Tuning a nanobody against a staphylococcal DUF1108 protein

The starting design is a 121-residue nanobody (VHH) that sits against the helices and neighbouring strands of a DUF1108 family protein from Staphylococcus.

Target sequence (possibly a single domain): MYFKEGKQINQIIEIEGFKLRKQVIREKYKVRVIVLTMDYNYVDEVTVTSETDIDAAEEVLMQSVYDYIRYETDELDKIIACFTKG

Starting nanobody: QVQLQESGGGVVGPGGSLRLACAFSGRTISTFLVAWFRQTPGEERDFVAAIKFFGSRTSYGDFVEGRFTITRDNAKNTVNLQMNFLKPEDTADYYCAAKARLPGGVPEEYWGQGTQVTVSS

The predicted pose of the binder on its target:
Amino acid sequence: MYFKEGKQINQIIEIEGFKLRKQVIREKYKVRVIVLTMDYNYVDEVTVTSETDIDAAEEVLMQSVYDYIRYETDELDKIIACFTKG
Amino acid sequence: QVQLQESGGGVVGPGGSLRLACAFSGRTISTFLVAWFRQTPGEERDFVAAIKFFGSRTSYGDFVEGRFTITRDNAKNTVNLQMNFLKPEDTADYYCAAKARLPGGVPEEYWGQGTQVTVSS
């Protein structure tokens, strides 16, 4: 399977009221699907090749996005307490 | 392997300023939150500042009293702590810590090894 190299698609998606950037970057033998915050902070990515189940890869990526959103909405005091397990 | 590395500590007089940096080294990671803590020998760690990466919200420990500012620098892959109007009471080891994960992994906690800040006359 060949992907057209150098092509990049950018879109803004919205999940549970949070806007995110989804970038699809086509490379010679793979496609990278990358999710970023609106400030361009990395959330997660998946790589699609001729051997990739695209639907499964997208589900893994979206689960990571939901985890990120839930961490952003958690109470700060609880997050701070988890840092000091010692 | 992912590691956090603090820098920018040193010796400064009262009223002075220092800028601490926390750099991620290694592979790309998804960062949820970075926090700075400080510790003096024999005491528990104190929370200094935190920045959530989604929406860039920040929080500070009460003792900060507007003197410190936490920011991100995406180009350098660092989180910085600008410390102004330093007092002798700010003398401590300063640690950065992160809740973050590798692609496809679960969230984990990462710690730096610390950088010493000394405020003396």
């Amino acid at each position: 399977m060949y992907f057209k190299e150098g092509k990049q698609i950018n879109q803004i998606i919205e999940i549970e009221g949070f806007k995110l950037r989804k970038q699809v970057i086509r490379e010679k033998y793979k496609v990278r699907v990358i999710v970023l915050t609106m400030d361009y902070n990395y959330v997660d990515e998946v790589t699609v090749t001729s051997e990739t189940d695209i639907d499964a890869a997208e589900e893994v990526l979206m689960q990571s996005v939901y985890d990120y959103i839930r961490y952003e909405t958690d109470e700060l005091d609880k997050i701070i307490a988890c840092f000091t397990k010692g | 392997q992912v590691q956090l590395q603090e820098s920018g500590g040193g010796v400064v007089g009262p009223g002075g300023s220092l800028r601490l940096a926390c750099a991620f080294s290694g592979r790309t990671i998804s960062t949820f939150l970075v926090a700075w803590f400080r510790q003096t020998p024999g005491e528990e760690r104190d929370f200094v500042a935190a920045i959530k990466f989604f929406g860039s919200r920040t929080s500070y420990g009460d003792f900060v009293e507007g003197r410190f500012t936490i920011t991100r620098d995406n180009a350098k892959n660092t989180v910085n702590l600008q410390m102004n109007f330093l007092k002798p009471e700010d003398t401590a080891d300063y640690y950065c810590a992160a809740k973050a994960r590798l692609p496809g992994g679960v969230p984990e906690e990462y710690w730096g090894q610390g950088t010493q800040v000394t405020v003396s006359s």

Numbering is sequential along each chain, rather than by an antibody scheme. All structures and outcomes here are computed predictions, and no affinity has been measured.

CDR1 lies along the target's Tyr42, Tyr68 and Tyr71. CDR2 puts Phe54 into a largely hydrophobic pocket formed by target Phe18, Leu20, Thr37, Tyr68 and Glu72, while CDR3 reaches target Asp44 with Arg101. Further along, the binder's Leu33, Ala35, Phe37, Ala97 and Trp111 gather around target Phe83. Each round mutates the working design, meaning the best so far, and is compared with it.

Round 1. The combination p.Phe32Ala/p.Lys52Leu/p.Ser56Val is expected to hurt. The binder's Phe32 rests on target Tyr68 and Tyr71, Lys52 hydrogen-bonds to the backbone of target Glu72 and Asp74, and Ser56 bonds to target Asp39. The variant cannot be placed reliably, but losing a ring and replacing polar groups with hydrocarbon could explain the result. The starting design stays.

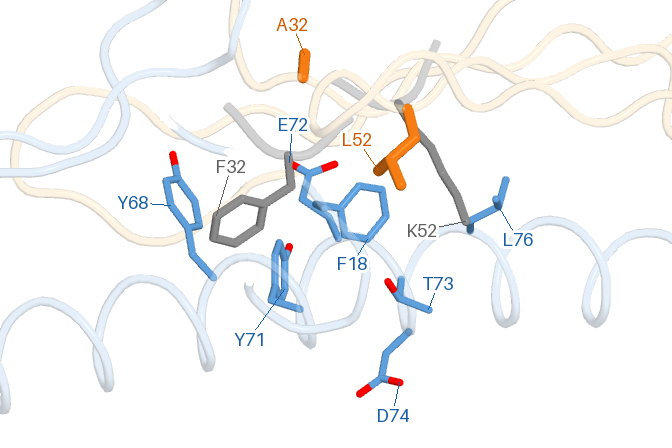
The old side chains (gray) and new ones (orange) of p.Phe32Ala/p.Lys52Leu appear beside target Tyr68, Tyr71, Glu72 and Asp74 (blue). Here and below, any dashes link polar atoms that lie close in one sampled model; the text counts only contacts that most of the models share.

Round 2. With p.Leu33Met/p.Lys52Phe/p.Arg101Tyr, the mutations are expected to hurt, and none is kept. No dependable pose emerges. The binder's Leu33 originally touches target Ile79 and Phe83, which methionine could plausibly also do. However, Phe52 cannot make the lysine's hydrogen bonds, and Tyr101 cannot replace the arginine's salt bridge to target Asp44.

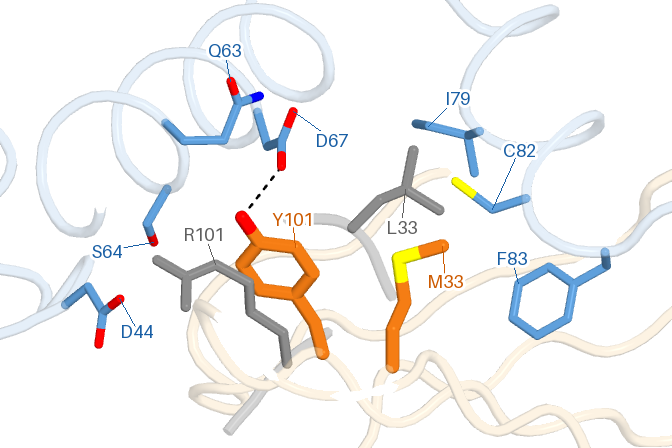
Mutations p.Leu33Met/p.Arg101Tyr are shown with target Asp44, Ser64, Ile79 and Phe83.

Round 3. The pair p.Thr31Ile/p.Leu33Lys is expected to hurt and is dropped. The binder's Thr31 bonds to target Tyr68 through its backbone, which isoleucine shares. Lys33 brings a charge where leucine meets target Ile79 and Phe83. With the variant's placement uncertain, neither mutation can be singled out.

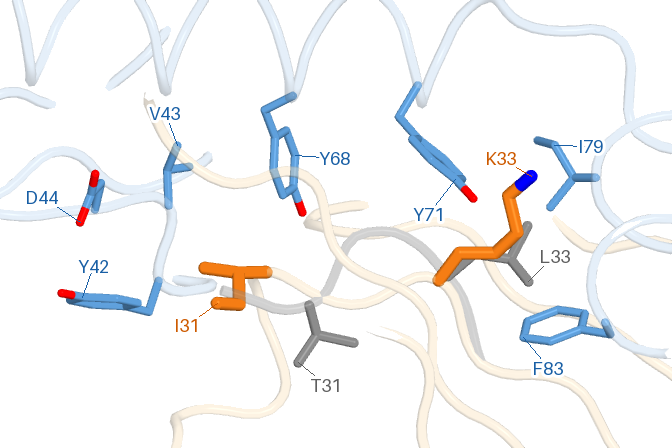
The p.Thr31Ile/p.Leu33Lys variant is laid onto the earlier pose, near target Tyr68, Ile79 and Phe83.

Round 4. Making p.Thr28Tyr/p.Phe32Leu is expected to help, and this becomes the working design. The binder's Leu32 keeps phenylalanine's contacts with target Tyr68 and Tyr71 and adds Asp67. Tyr28 only grazes target Tyr42, which threonine rested against. A flexible, branched side chain may fit this helix better than a rigid ring, though the mutations are not tested separately.

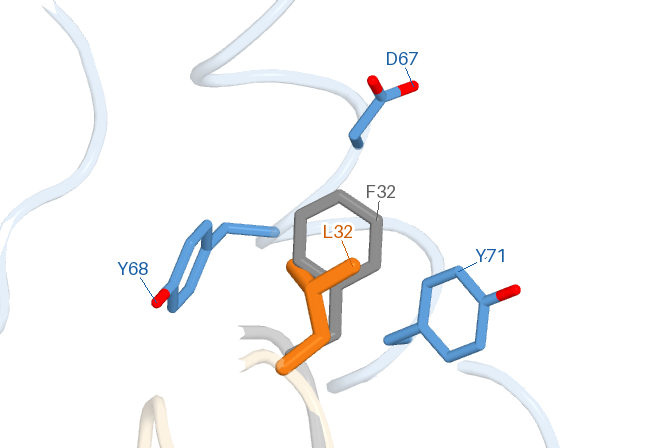
Mutation p.Phe32Leu is shown with target Asp67, Tyr68 and Tyr71.

Round 5. Together, p.Phe54Leu/p.Pro103Arg/p.Glu109Asp are expected to hurt, so the round 4 design stays. In it, the binder's Phe54 occupies the pocket, Pro103 leans on target Tyr42, and Glu109 hydrogen-bonds to target Thr84 and the backbone of Lys85. The shorter aspartate might not reach those partners, but there is no trustworthy pose to check.

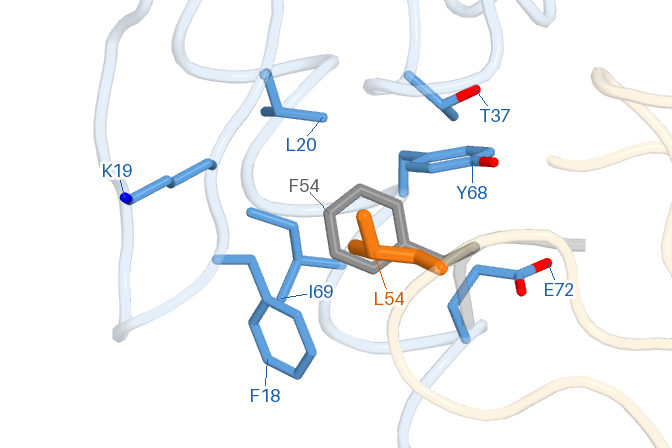
Mutation p.Phe54Leu is shown among target Phe18, Leu20, Thr37, Tyr68 and Glu72.

Round 6. The set p.Phe54Leu/p.Gly55Ser/p.Pro103Arg is expected to help greatly and is carried forward. The binder's Leu54 stays in the pocket, trading target Thr37 for Ile69 and bonding to Glu72 through its backbone. Ser55 keeps glycine's backbone bond to target Glu72 and adds another with its hydroxyl. Arg103 leaves target Tyr42 and just brushes Asp44 and Glu45. Elsewhere, the binder's Glu109 and Trp111 settle more closely against the target's C-terminal tail. Since Leu54 and Arg103 also appear in round 5, the contrast points to gaining Ser55, keeping Glu109, or both.

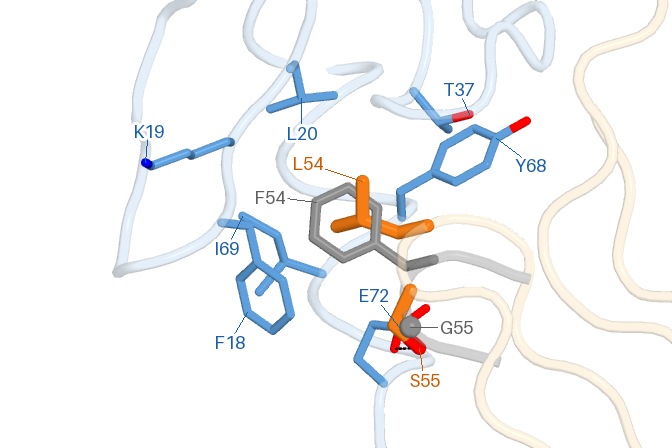
Mutations p.Phe54Leu/p.Gly55Ser are shown with target Phe18, Leu20, Ile69 and Glu72.

Round 7. Introducing p.Phe53Pro/p.Leu54Phe/p.Lys99Leu is expected to hurt badly, and the variant is discarded. The pose shifts: the binder's residue 53 moves from target Asn41 and Tyr68 to Tyr71, and residue 54 leaves Phe18 and Leu20 for Val43, Tyr68 and Tyr71. Leu99 still touches target Phe83 but loses lysine's bond to the Cys82 backbone. Phenylalanine fits the pocket in earlier designs, so its size alone is an unlikely cause, and the proline may be reshaping the loop.

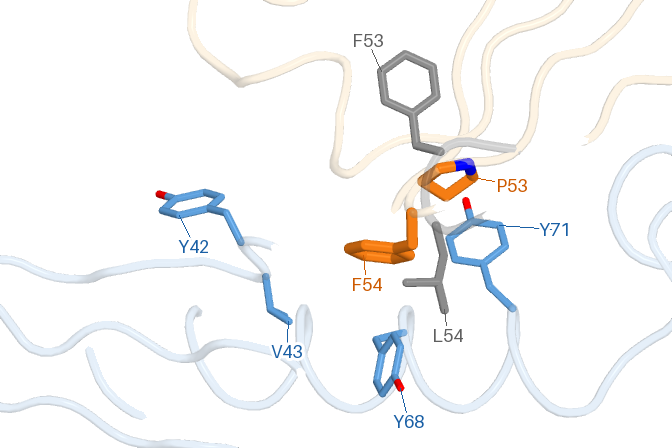
Mutations p.Phe53Pro/p.Leu54Phe are shown near target Val43, Tyr68 and Tyr71, with the old binder laid onto the new pose.

Round 8. The double mutation p.Ala35His/p.Glu109Ile is expected to hurt substantially and is not kept. Histidine may crowd target Phe83, which sits against the binder's small Ala35, and isoleucine cannot make the glutamate's side-chain bonds to the target's tail. Both explanations are inferences, as the variant has no reliable pose.

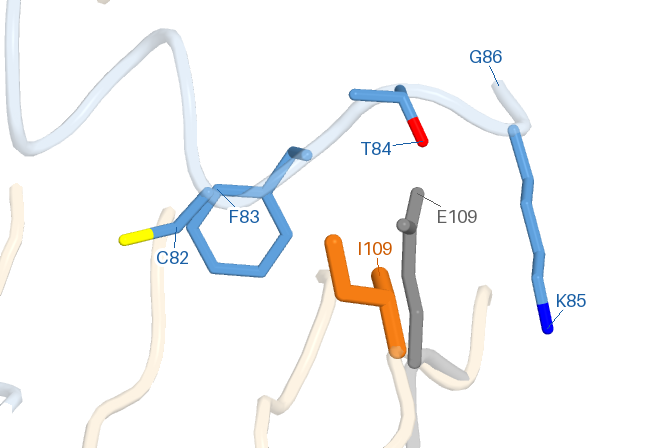
The variant carrying p.Glu109Ile is laid onto the earlier pose beside target Phe83, Thr84 and Lys85.

Round 9. Next comes p.Leu32Phe/p.Ser59Asn, expected to hurt a great deal and set aside. The binder's Leu32 nestles against target Asp67, Tyr68 and Tyr71, whereas Ser59 only skims target Asp74, Leu76 and Ile79. The result agrees with round 4 in suggesting leucine over phenylalanine, but the pose is unresolved and Asn59 could contribute.

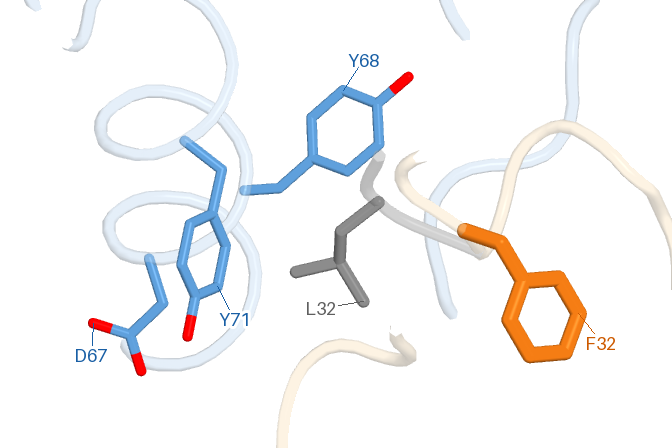
Mutation p.Leu32Phe is shown against target Asp67, Tyr68 and Tyr71.

Round 10. Applying p.Leu32Glu/p.Ala98Gly is expected to hurt severely, leaving the round 6 design in place. The binder's Glu32 still meets target Tyr68 and Tyr71, but Asp67 loses contact with it and with the binder's Pro107, along with its salt bridge to Arg101. Repulsion between the carboxylates is a plausible reason. Binder residue 98 hardly reaches target Phe83 either way, though glycine could loosen the base of CDR3.

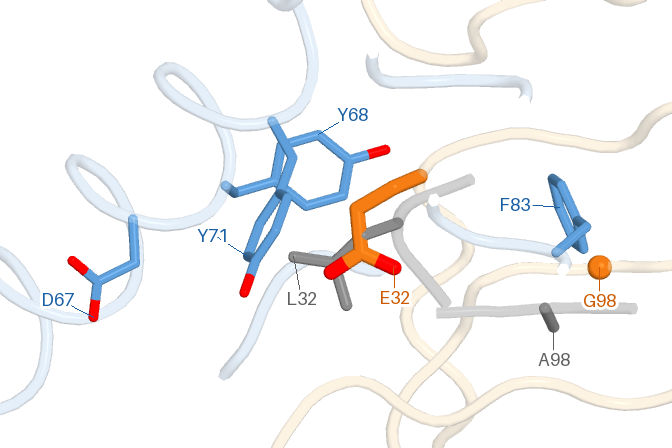
Mutations p.Leu32Glu/p.Ala98Gly are shown with target Asp67, Tyr68, Tyr71 and Phe83.

Round 11. For p.Tyr28Thr/p.Leu33Pro, the change is expected to hurt heavily, and both are dropped. The binder's Tyr28 is peripheral, while Leu33 now lies against target Tyr71, Cys82 and Phe83. Proline has less reach and constrains the backbone, making it the likelier suspect, although no firm pose supports this.

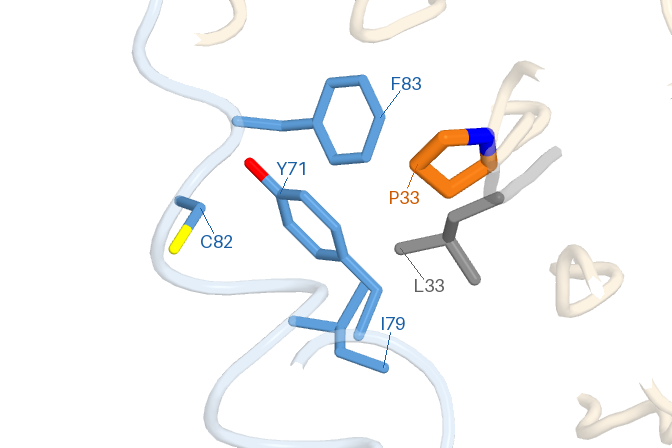
Mutation p.Leu33Pro is shown near target Tyr71, Cys82 and Phe83.

Round 12. The trio p.Leu33Tyr/p.Leu54Phe/p.Ser56Asn is expected to hurt considerably and is not adopted. The binder's Tyr33 gives up target Cys82 but gains Ile79 and a hydrogen bond to Asp74, and Asn56 keeps serine's bond to target Asp39. Phe54 occupies the pocket without leucine's backbone bond to target Glu72. The binder's Arg45 and Lys99 also lose bonds to the backbone of target Gly86 and Cys82, respectively. These mixed changes do not clearly explain so large a setback.

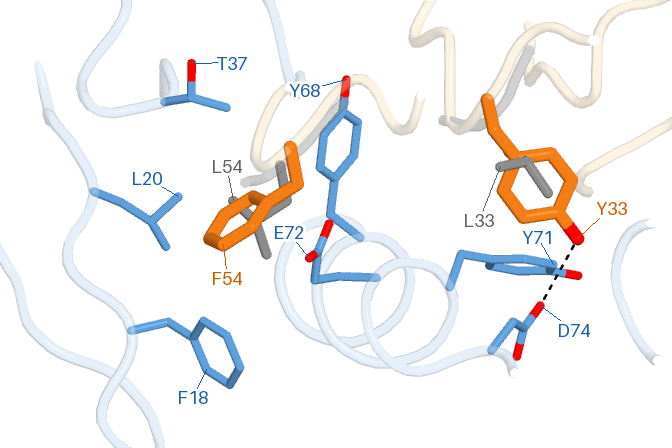
Mutations p.Leu33Tyr/p.Leu54Phe are shown with target Phe18, Leu20, Tyr71, Glu72 and Asp74.

Round 13. Combining p.Tyr28Lys/p.Arg103Ser is expected to hurt a lot, so neither stays. The variant cannot be positioned with confidence, and the original contacts are too light to explain why. Removing the binder's positive charge near target Asp44 and Glu45 may matter.

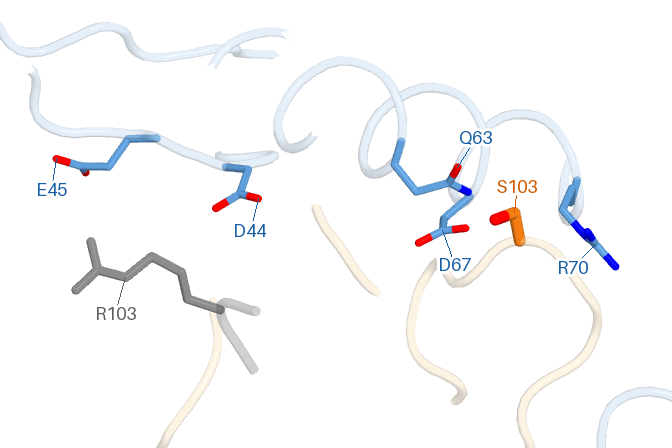
The variant carrying p.Arg103Ser is laid onto the earlier pose near target Asp44 and Glu45.

Round 14. The mutations p.Leu33Lys/p.Leu54Tyr/p.Ser56Glu are expected to hurt sharply and are discarded. The binder's Lys33 replaces a hydrophobic contact with target Tyr71, Cys82 and Phe83. Tyr54 would push a hydroxyl toward target Phe18 and Leu20, and Glu56 would put an acid where serine bonds to target Asp39. Without a credible pose, their shares are unknown.

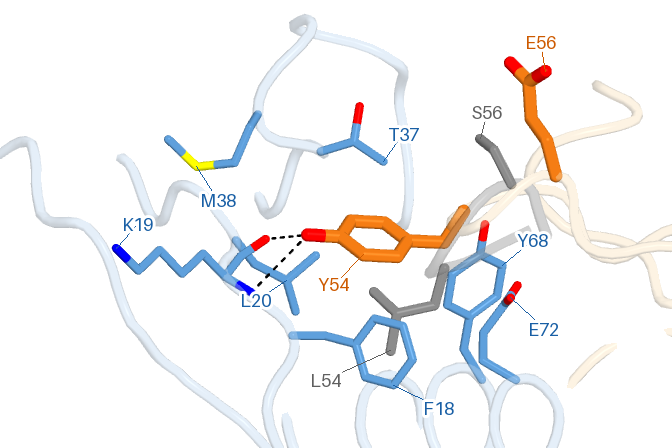
Mutations p.Leu54Tyr/p.Ser56Glu are shown with target Phe18, Leu20, Tyr68 and Glu72.

Round 15. Pairing p.Leu33Lys/p.Arg101His is expected to help, giving a new working design. The binder's Lys33 leaves target Phe83, keeps Tyr71 and Cys82, and forms a salt bridge with Asp67, despite the like charge of nearby Arg70. His101 gives up arginine's salt bridges to target Asp44 and Asp67, instead hydrogen-bonding to Asp67 and resting on Tyr68. The binder's Leu32 loses its helix contacts, while Ser30 and Thr31 gain contacts with the target. Lys33 also appears in rounds 3 and 14, so its value probably depends on context: histidine may free Asp67 to pair with it.

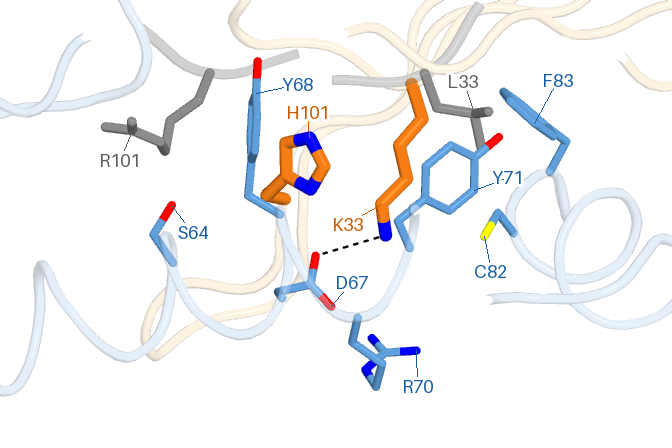
Mutations p.Leu33Lys/p.Arg101His are shown with target Asp67, Tyr68, Arg70 and Tyr71, with the old binder laid onto the new pose.

Round 16. The pair p.Ala35Trp/p.Arg103Met is expected to hurt markedly and is not kept. In the working design, the binder's Arg103 now forms a salt bridge with target Asp44, bonds to the Glu45 backbone, and lies along Val60 and Ser64. Methionine offers length without charge, and tryptophan may be too bulky beside target Phe83. The variant's pose is too uncertain to separate these effects.

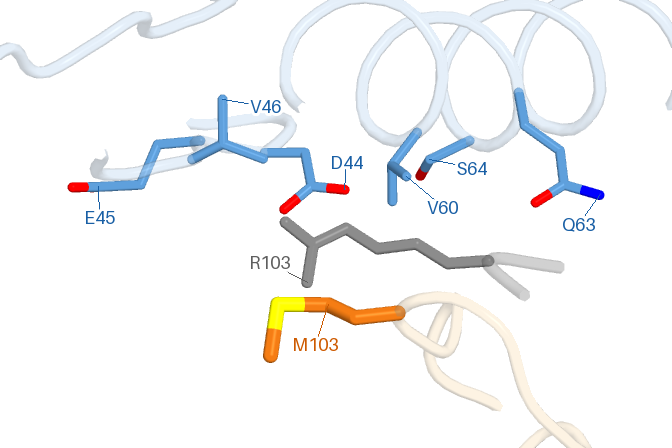
The variant carrying p.Arg103Met is laid onto the earlier pose near target Asp44, Glu45, Val60 and Ser64.

The best design overall comes from round 15 and carries p.Thr28Tyr/p.Phe32Leu/p.Leu33Lys/p.Phe54Leu/p.Gly55Ser/p.Arg101His/p.Pro103Arg. Its interface is confidently modelled, and it is predicted to be far better than the start.

Final nanobody: QVQLQESGGGVVGPGGSLRLACAFSGRYISTLKVAWFRQTPGEERDFVAAIKFLSSRTSYGDFVEGRFTITRDNAKNTVNLQMNFLKPEDTADYYCAAKAHLRGGVPEEYWGQGTQVTVSS

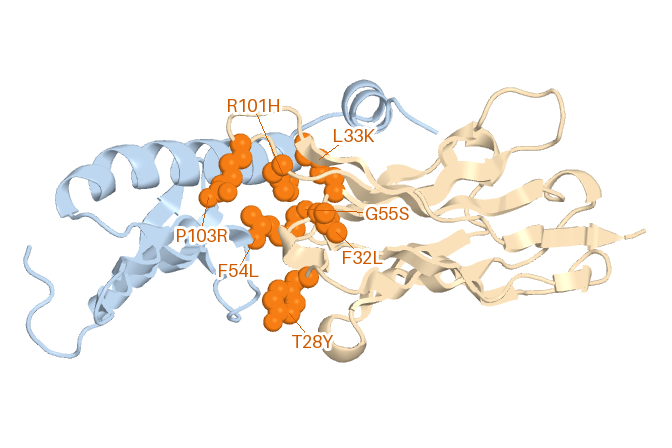
The whole final complex shows the target in pale blue, the binder in pale orange, and side chains that differ from the start as orange spheres.

So what does this target want? Every round changes several residues, so individual preferences remain inferences. The predictions favor a compact hydrophobic side chain, leucine, at binder position 54 for the target's Phe18/Leu20 pocket, with Lys52 and Ser55 supplying hydrogen bonds around target Glu72. They favor positive or hydrogen-bonding partners for the target's other acids: Lys33 together with His101 for Asp67, and Arg103 for Asp44. At the target's C-terminal end, they favor a small Ala35 beside Phe83, Lys99 bonding to the Cys82 backbone, and Glu109 reaching Thr84 and Lys85.

On the binder, the predictions argue against acids at 32 or 56, prolines at 33 or 53, bulk at 35, a return to aromatic rings at 32 or 54, and removing the charged side chains at 52, 99, 103 or 109.